User: The target is ribonuclease P protein component 4, from the TACK group.

Target sequence: MRSAVATVARERIDLLLNQAEEVLPKSRELSKRYVGLARKISKRTKVRIPREKKHYLCKKCGQPLLGKNARIRLRSPNSRIIISCLACGAIRRYPYRKRV

Starting antibody, heavy (HC) and light (LC) variable domains, each numbered sequentially: VH: DVQLQESGPSLVKPSQTLSLTCSVTGDSNYTNDWSWIRKFPGNRLEYMGYVSLPGETYYNPSLKSRISITRDTSKNQYYLDLNSVTTEDTATYYCANYRLSYWGQGTLVTVSA VL: DIVLTQSPATLSVTPGNSVSLSCRASQSVSNKLHWYQQKSHESPRLLIKFATLQASGIPSRFSGSGSGTDFTLSINSVETEDFGMYFCQQSNSRPFTFGGGTKLEIK

Backbone model:
């Protein structure tokens, strides 16, 4: 019973996050609503959003960091990838690696 | 619009390393994880692995130690290296996004003496 | 590894008729089962995601059903452009795996 609830919650979270990405070019507001719903389900059911998917959501406003919704630039001195959310201006930084 | 293009040699000798490049163009695709998939003769598809934006990787255990997937984000290019190939590695190789909703055209690689 | 068994291996159909393609998983994949079409010399095209959701730009005659271990792709009036290979793919457990495919050919 407990695993069945967690299973349904995971399915709904994954589906909502996928739909948020799909609808983003058409509607930023609908995309944000889908992420918001996924987060509500996650909080209510204690089912975590997968870590690999968290890297691609804006921490501040929840928008997917895809397409024209994000600006990516590289900072050579620090070897960093800078991702700016164009909906709210939040910034996320990653290590930059070149192919060996 | 996202476009993916595989490139690399079409013929590789046994025991050598197969090296392919995926070049990605179009809208803000820098934030995707990128996957490699291959299709063997006889229509069998195999998921090979992915590389994430930070450079984190996943490799199919069937390819363990032979496979390396890397990226150069400044060029928006993604690379597959498959070591110690045999004729059984002959396949059409595709790159694709994380959700496997955008695929390259595929490149046939033949492993033959 | 999760094995996806597709049946039938080949399906011959007259355009205008409806067909169903089966995919059975060796263990539950919840709703994380996706369907692809691949025509000769083309790359795979995503048709249905998460068992039941049409991908962007896919005609409404394509629909999916099922959950857990048994999944069906339905084509509600086959058109001549629909022939080719159809694959299911699961993303529930790593490694992700594909079914062996169903060849849809026009009778």
């Amino acid at each position: 019973m407990r695993s069945a609830v967690a299973t349904v919650a995971r399915e709904r979270i994954d589906l909502l996050l996928n739909q948020a990405e799909e609808v983003l070019p058409k509607s930023r507001e609908l995309s944000k609503r889908y992420v918001g719903l996924a987060r509500k389900i996650s909080k209510r059911t204690k089912v975590r959003i997968p870590r690999e998917k968290k890297h691609y959501l804006c921490k501040k406003c929840g928008q997917p960091l895809l397409g024209k919704n994000a600006r990516i630039r590289l900072r050579s001195p620090n070897s960093r990838i800078i991702i700016s959310c164009l909906a709210c201006g939040a910034i996320r930084r990653y290590p930059y690696r070149k192919r060996v | 619009d996202v476009q993916l293009q595989e490139s690399g040699p079409s013929l590789v000798k046994p025991s050598q390393t197969l090296s392919l490049t995926c070049s990605v163009t179009g809208d803000s695709n820098y934030t995707n994880d990128w996957s490699w998939i291959r299709k063997f003769p006889g229509n069998r598809l195999e998921y090979m692995g992915y590389v994430s934006l930070p450079g984190e990787t996943y490799y199919n255990p069937s390819l363990k130690s032979r496979i390396s997937i890397t990226r150069d984000t400044s060029k928006n290019q993604y690379y597959l290296d498959l070591n110690s190939v045999t004729t059984e590695d002959t396949a059409t190789y595709y790159c694709a996004n994380y959700r496997l909703s955008y695929w390259g055209q595929g490149t046939l690689v033949t492993v033959s003496a | 590894d999760i094995v996806l068994t597709q049946s039938p291996a080949t399906l011959s159909v007259t355009p205008g008729n409806s067909v169903s393609l089966s995919c059975r998983a060796s263990q539950s994949v919840s709703n994380k089962l996706h369907w692809y079409q691949q025509k000769s010399h083309e790359s795979p095209r995503l048709l249905i995601k998460f068992a039941t959701l049409q991908a962007s730009g896919i005609p409404s005659r394509f629909s999916g059903s099922g959950s857990g271990t048994d999944f069906t792709l339905s084509i509600n009036s086959v058109e001549t452009e629909d022939f080719g290979m159809y694959f299911c793919q699961q993303s529930n457990s790593r490694p992700f795996t594909f079914g062996g495919g169903t060849k849809l050919e026009i009778k």

Reply: All structures and binding outcomes here are computed predictions, and none has been measured.

User: In the first round, does HC S52F weaken binding?

Reply: Yes, it is predicted to. The serine in CDR-H2 only grazes target Y56, and with phenylalanine the complex cannot be placed reliably. The ring may be too bulky, though no contacts confirm that. The starting design remains the reference.

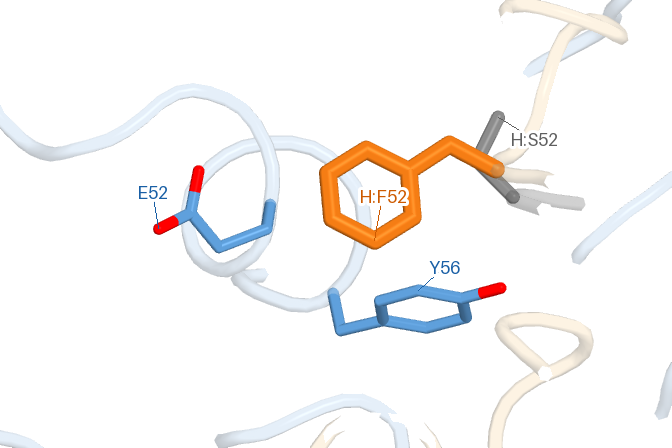
HC S52F near target E52 and Y56, with the old side chain gray, the new one orange and target residues blue. Only one of the repeated predictions is pictured each time, with dashes for its possible hydrogen bonds; some don't hold up in repeat predictions, and the text doesn't count them.

User: Quick question: does HC N32Y improve binding?

Reply: Yes, predicted binding goes up. The CDR-H1 asparagine skims target Y56 and L66. Tyrosine lies against both, reaches L65 and I72, and hydrogen-bonds to the L65 backbone. A large ring with a polar tip seems to suit this mostly hydrophobic patch. The edit joins the reference.

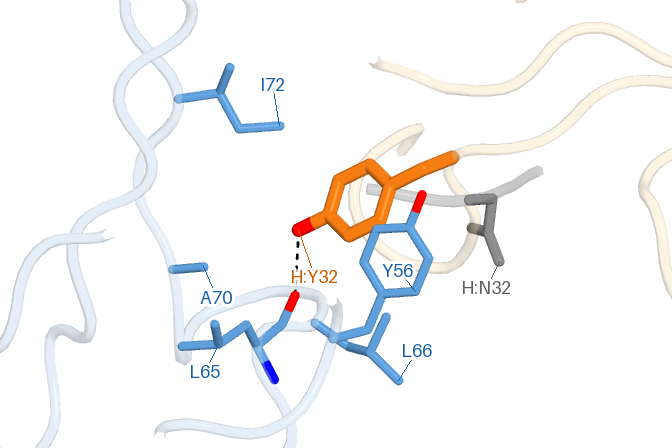
HC N32Y with target Y56, L65, L66, A70 and I72.

User: Claim: HC Y30R, LC S30N and LC F50W together beat the reference. Agree or disagree?

Reply: Disagree; predicted binding is far worse. In the reference, HC Y30 rests on target P25 and G67, LC S30 hydrogen-bonds to target E11, and LC F50 covers target D14, L15 and N18. The variant has no trustworthy pose, and blame cannot be divided among its edits. None is kept.

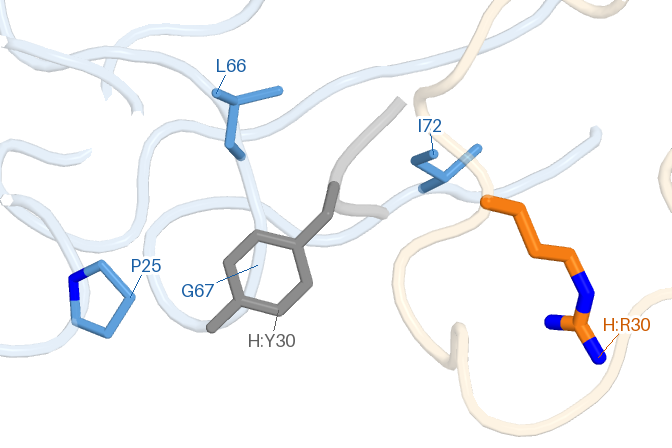
HC Y30R, laid onto the earlier design's pose, with target P25, L66, G67 and I72.

User: Is binding lost with HC T31F?

Reply: No, it is predicted to be preserved. This CDR-H1 threonine only brushes target L66, and phenylalanine finds no consistent partner, so there is apparently little to lose or gain. The reference keeps threonine.

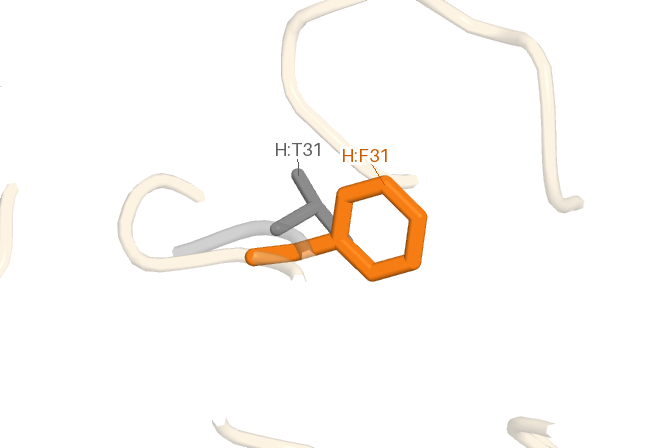
HC T31F, with no target residue close enough to draw.

User: Does HC Y32H weaken binding?

Reply: No, modelled binding looks unaffected. Histidine gives up packing against target L65 and L66 but retains Y56, I72 and the hydrogen bond to the L65 backbone. A smaller ring with a donor seems sufficient. Tyrosine stays.

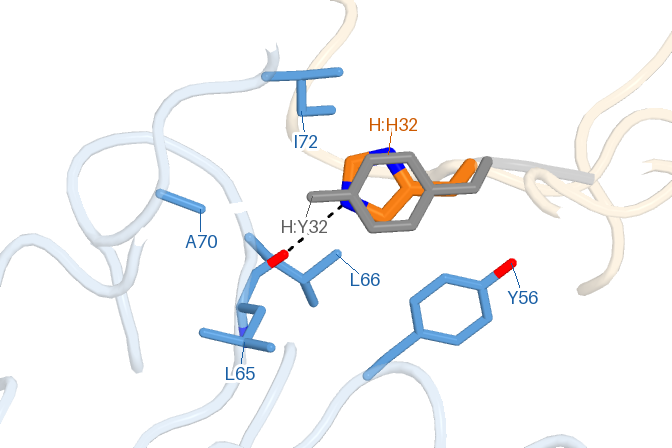
HC Y32H with target Y56, L65, L66, A70 and I72.

User: Does LC K32Y make the antibody bind better?

Reply: Yes, predicted binding rises. The CDR-L1 lysine forms a salt bridge with D14 on a target helix. Tyrosine instead lies along target R10 and D14, hydrogen-bonding to D14 and the R10 backbone. That combination plausibly outweighs an exposed charge pair. The edit is carried forward.

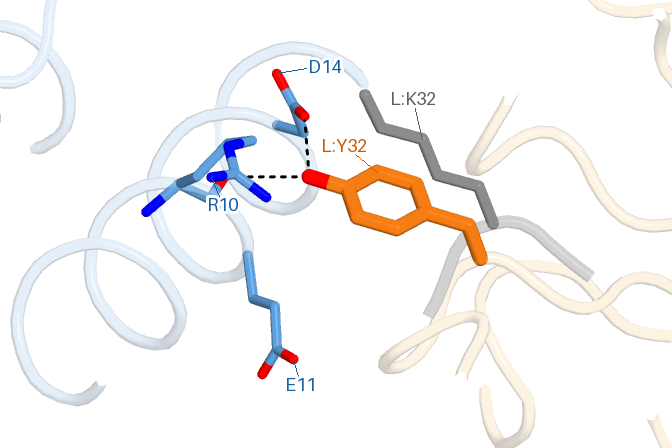
LC K32Y with target R10, E11 and D14.

User: Claim: combining HC N29D, HC L53F and LC N31I gives a better binder. Agree?

Reply: Agreed, it is predicted to bind better. In CDR-H2, HC F53 gives up leucine's contacts with target Y56, keeps I81 and I83, and adds Y94. In CDR-L1, LC I31 keeps target E11 and reaches L15. In CDR-H1, HC D29 loses asparagine's hydrogen bonds to the backbone of target G67 and A70. The new hydrophobic contacts may outweigh those losses, but no edit is tested alone. All three enter the reference.

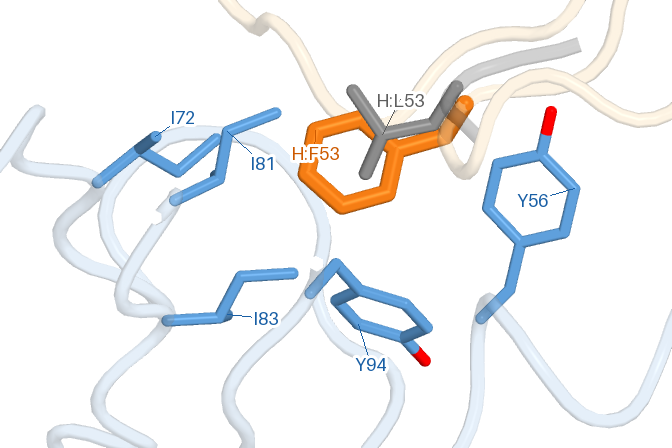
HC L53F with target Y56, I72, I81, I83 and Y94.

User: Is binding lost with LC I31Y plus LC Y32R?

Reply: Yes, predicted binding declines sharply. The original pair covers target R10, E11, D14 and L15, while the variant cannot be docked with any certainty. Crowding at LC 31 or losing the ring at LC 32 could be responsible. Positive charge alone is an unlikely cause, since lysine was accommodated earlier. Both edits are dropped.

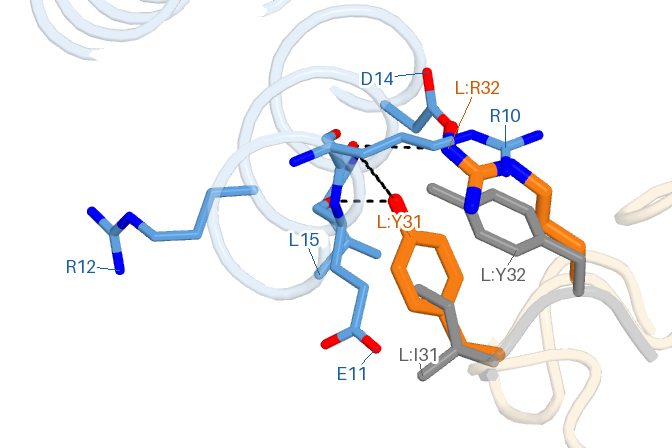
LC I31Y and Y32R with target R10, E11, R12, D14 and L15.

User: On the current reference, does HC T31F weaken binding?

Reply: No, binding again looks unaffected in the prediction. Threonine lightly touches target Y56 and L66. This time phenylalanine nestles among target Y56, L65, L66 and I72, and its backbone hydrogen-bonds to Y56. The contacts do not explain why that brings no gain. Threonine stays.

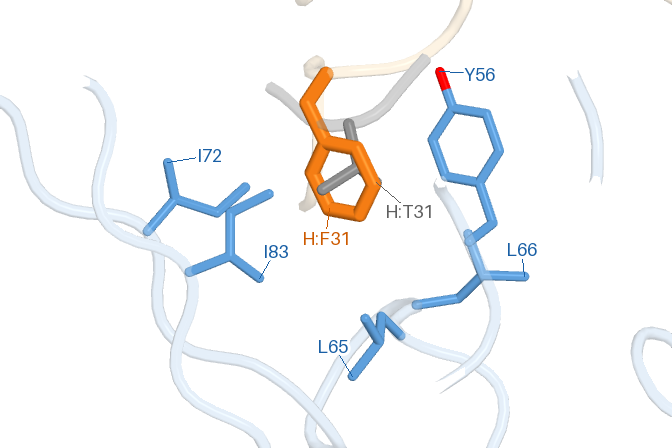
HC T31F with target Y56, L65, L66, I72 and I83.

User: Do HC P54W and HC R99K together improve binding?

Reply: Yes, computed binding goes up. In CDR-H2, tryptophan keeps proline's contacts with target H55 and Y94 and extends to E52. In CDR-H3, lysine preserves arginine's salt bridge to target E21. Elsewhere, HC Y30 gains target L74 and HC T31 gains target I83. The broad ring may help, but its effect is not separated from the lysine's. Both join the reference.

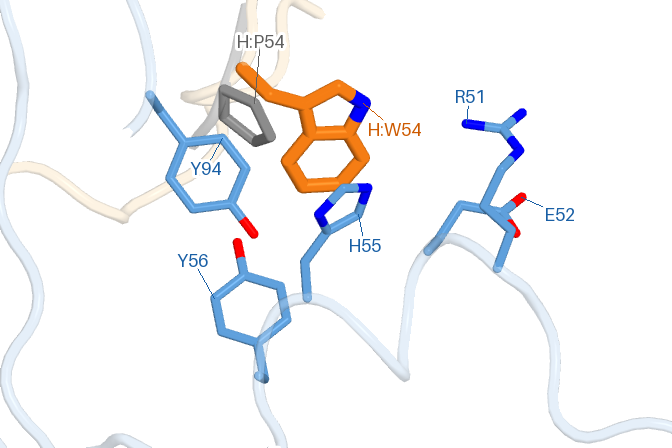
HC P54W with target R51, E52, H55, Y56 and Y94.

User: Claim: HC Y30R, LC Y32F and LC S91N improve on the reference. Agree or disagree?

Reply: Disagree; the variant is predicted to bind worse. HC Y30 now sits on the target strand residues I72, L74 and I81, whereas arginine merely skims L66 and G67. LC F32 stays against target R10 and D14 but loses tyrosine's hydrogen bonds. LC 91, in CDR-L3, hardly reaches target R10 either way. Either tyrosine's loss could matter, and the reference stands.

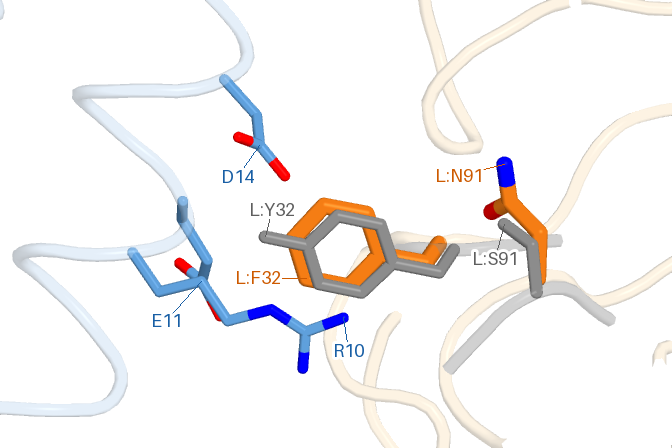
LC Y32F and S91N with target R10, E11 and D14.

User: Is binding lost with LC Y32F alone?

Reply: Yes, predicted binding declines. The ring still meets target R10 and D14 and even adds E11, but its hydrogen bonds to D14 and the R10 backbone disappear. Some HC contacts shift too. Since only the hydroxyl is removed, that group appears to matter on this polar helix. Tyrosine is retained.

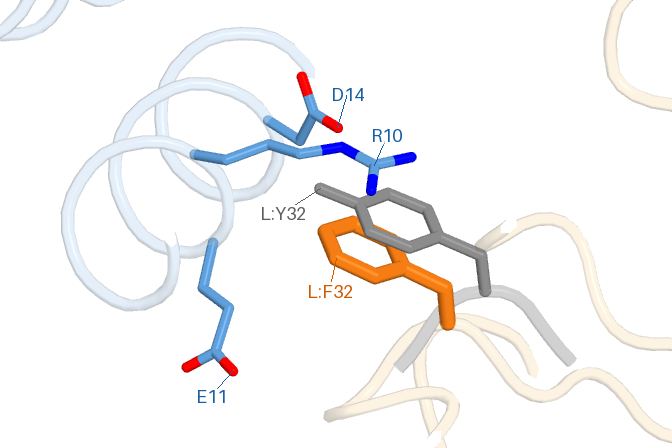
LC Y32F with target R10, E11 and D14.

User: Does LC F50M weaken binding?

Reply: No, predicted binding is about level. Both side chains lie against target L15 and N18, suggesting that this CDR-L2 position needs hydrophobic cover but not necessarily a ring. The reference keeps phenylalanine.

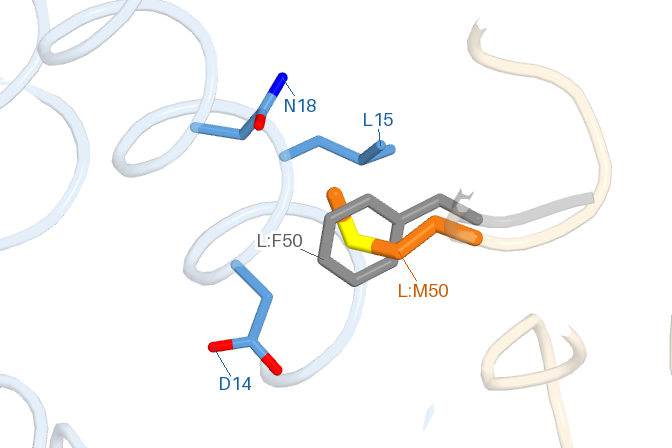
LC F50M with target D14, L15 and N18.

User: Do HC Y30F, HC Y32L and LC R94I together make it bind better?

Reply: No, it is predicted to bind worse. HC F30 keeps target I72 but trades L74 and I81 for L65 and I83. HC Y32 by now only grazes target Y56, and leucine makes a backbone hydrogen bond there, while HC T31 loses its own bond to Y56 and its contacts with target I72 and I83. LC 94, in CDR-L3, has no lasting contact either way. A rearranged CDR-H1 may be the cost, though no single edit can be blamed. None is kept.

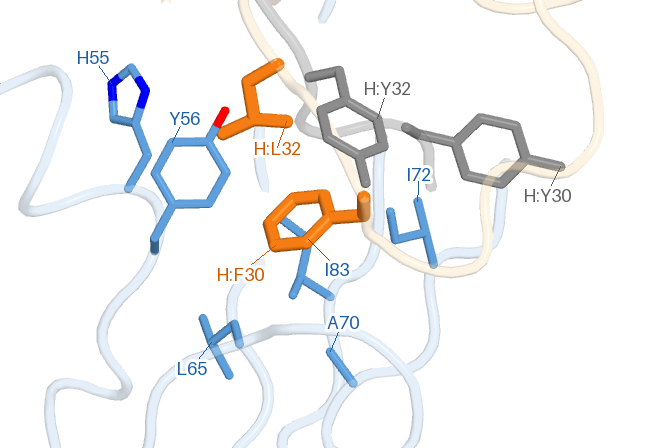
HC Y30F and Y32L, with the old binder laid onto the new pose, beside target H55, Y56, L65, A70, I72 and I83.

User: Claim: HC F53Y is a better binder than the reference. Agree?

Reply: Disagree; it is predicted to be about equal. Tyrosine keeps phenylalanine's contacts with target H55, Y56, I83 and Y94, and adds I72 and a hydrogen bond to the H55 backbone. Meanwhile HC Y30 loses target I72 and L74, so gains and losses may cancel. Phenylalanine stays.

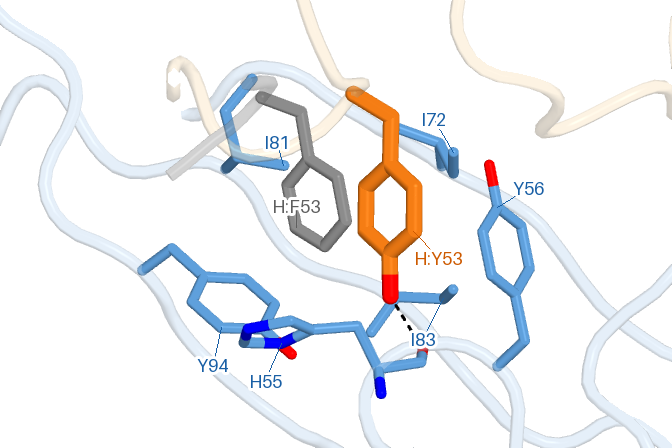
HC F53Y with target H55, Y56, I72, I81, I83 and Y94.

User: Which design comes out best overall?

Reply: The reference carrying HC N29D, N32Y, L53F, P54W and R99K with LC N31I and K32Y. It is predicted to bind far better than the start, with a confidently modelled interface.

Final sequences: VH: DVQLQESGPSLVKPSQTLSLTCSVTGDSDYTYDWSWIRKFPGNRLEYMGYVSFWGETYYNPSLKSRISITRDTSKNQYYLDLNSVTTEDTATYYCANYKLSYWGQGTLVTVSA VL: DIVLTQSPATLSVTPGNSVSLSCRASQSVSIYLHWYQQKSHESPRLLIKFATLQASGIPSRFSGSGSGTDFTLSINSVETEDFGMYFCQQSNSRPFTFGGGTKLEIK

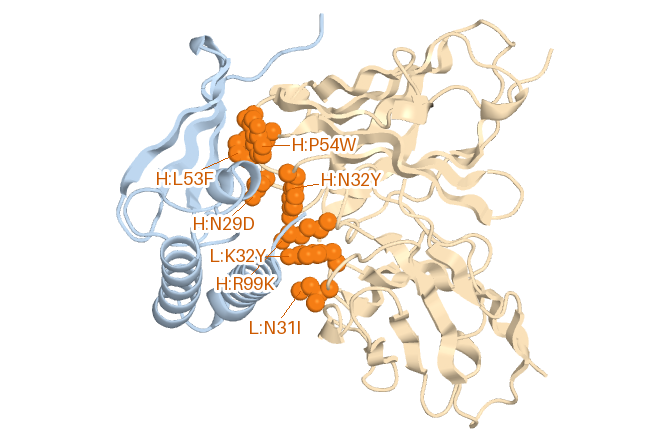
The whole final complex, with the target pale blue, the binder pale orange and side chains that differ from the start as orange spheres.

User: What does this target want from a binder?

Reply: The predictions favor aromatic cover for the target's strands and the neighboring helix. HC Y30 covers target I72, L74 and I81, HC 53 takes phenylalanine or tyrosine against target H55, Y56, I83 and Y94, and HC W54 reaches target E52. At HC 32, tyrosine helps when introduced and histidine does about as well, although the position later makes little contact.

Along the target helix from R10 to E22, they favor tyrosine at LC 32, hydroxyl included, with hydrophobic side chains at LC 31 and LC 50 over target L15. Charge pairs accompany these contacts: HC K99, LC K49 and HC E56 meet target E21, E22 and R51, respectively. HC D33 hydrogen-bonds to target Y56, and the HC framework rests against target Y96 to R99, though neither is tested by an edit.

The predictions disfavor phenylalanine at HC 52 or LC 32, and a ring at HC 31 adds nothing. Replacing HC Y30 or putting arginine at LC 32 also warrants caution, though those edits fare poorly only in combinations and are never tried alone.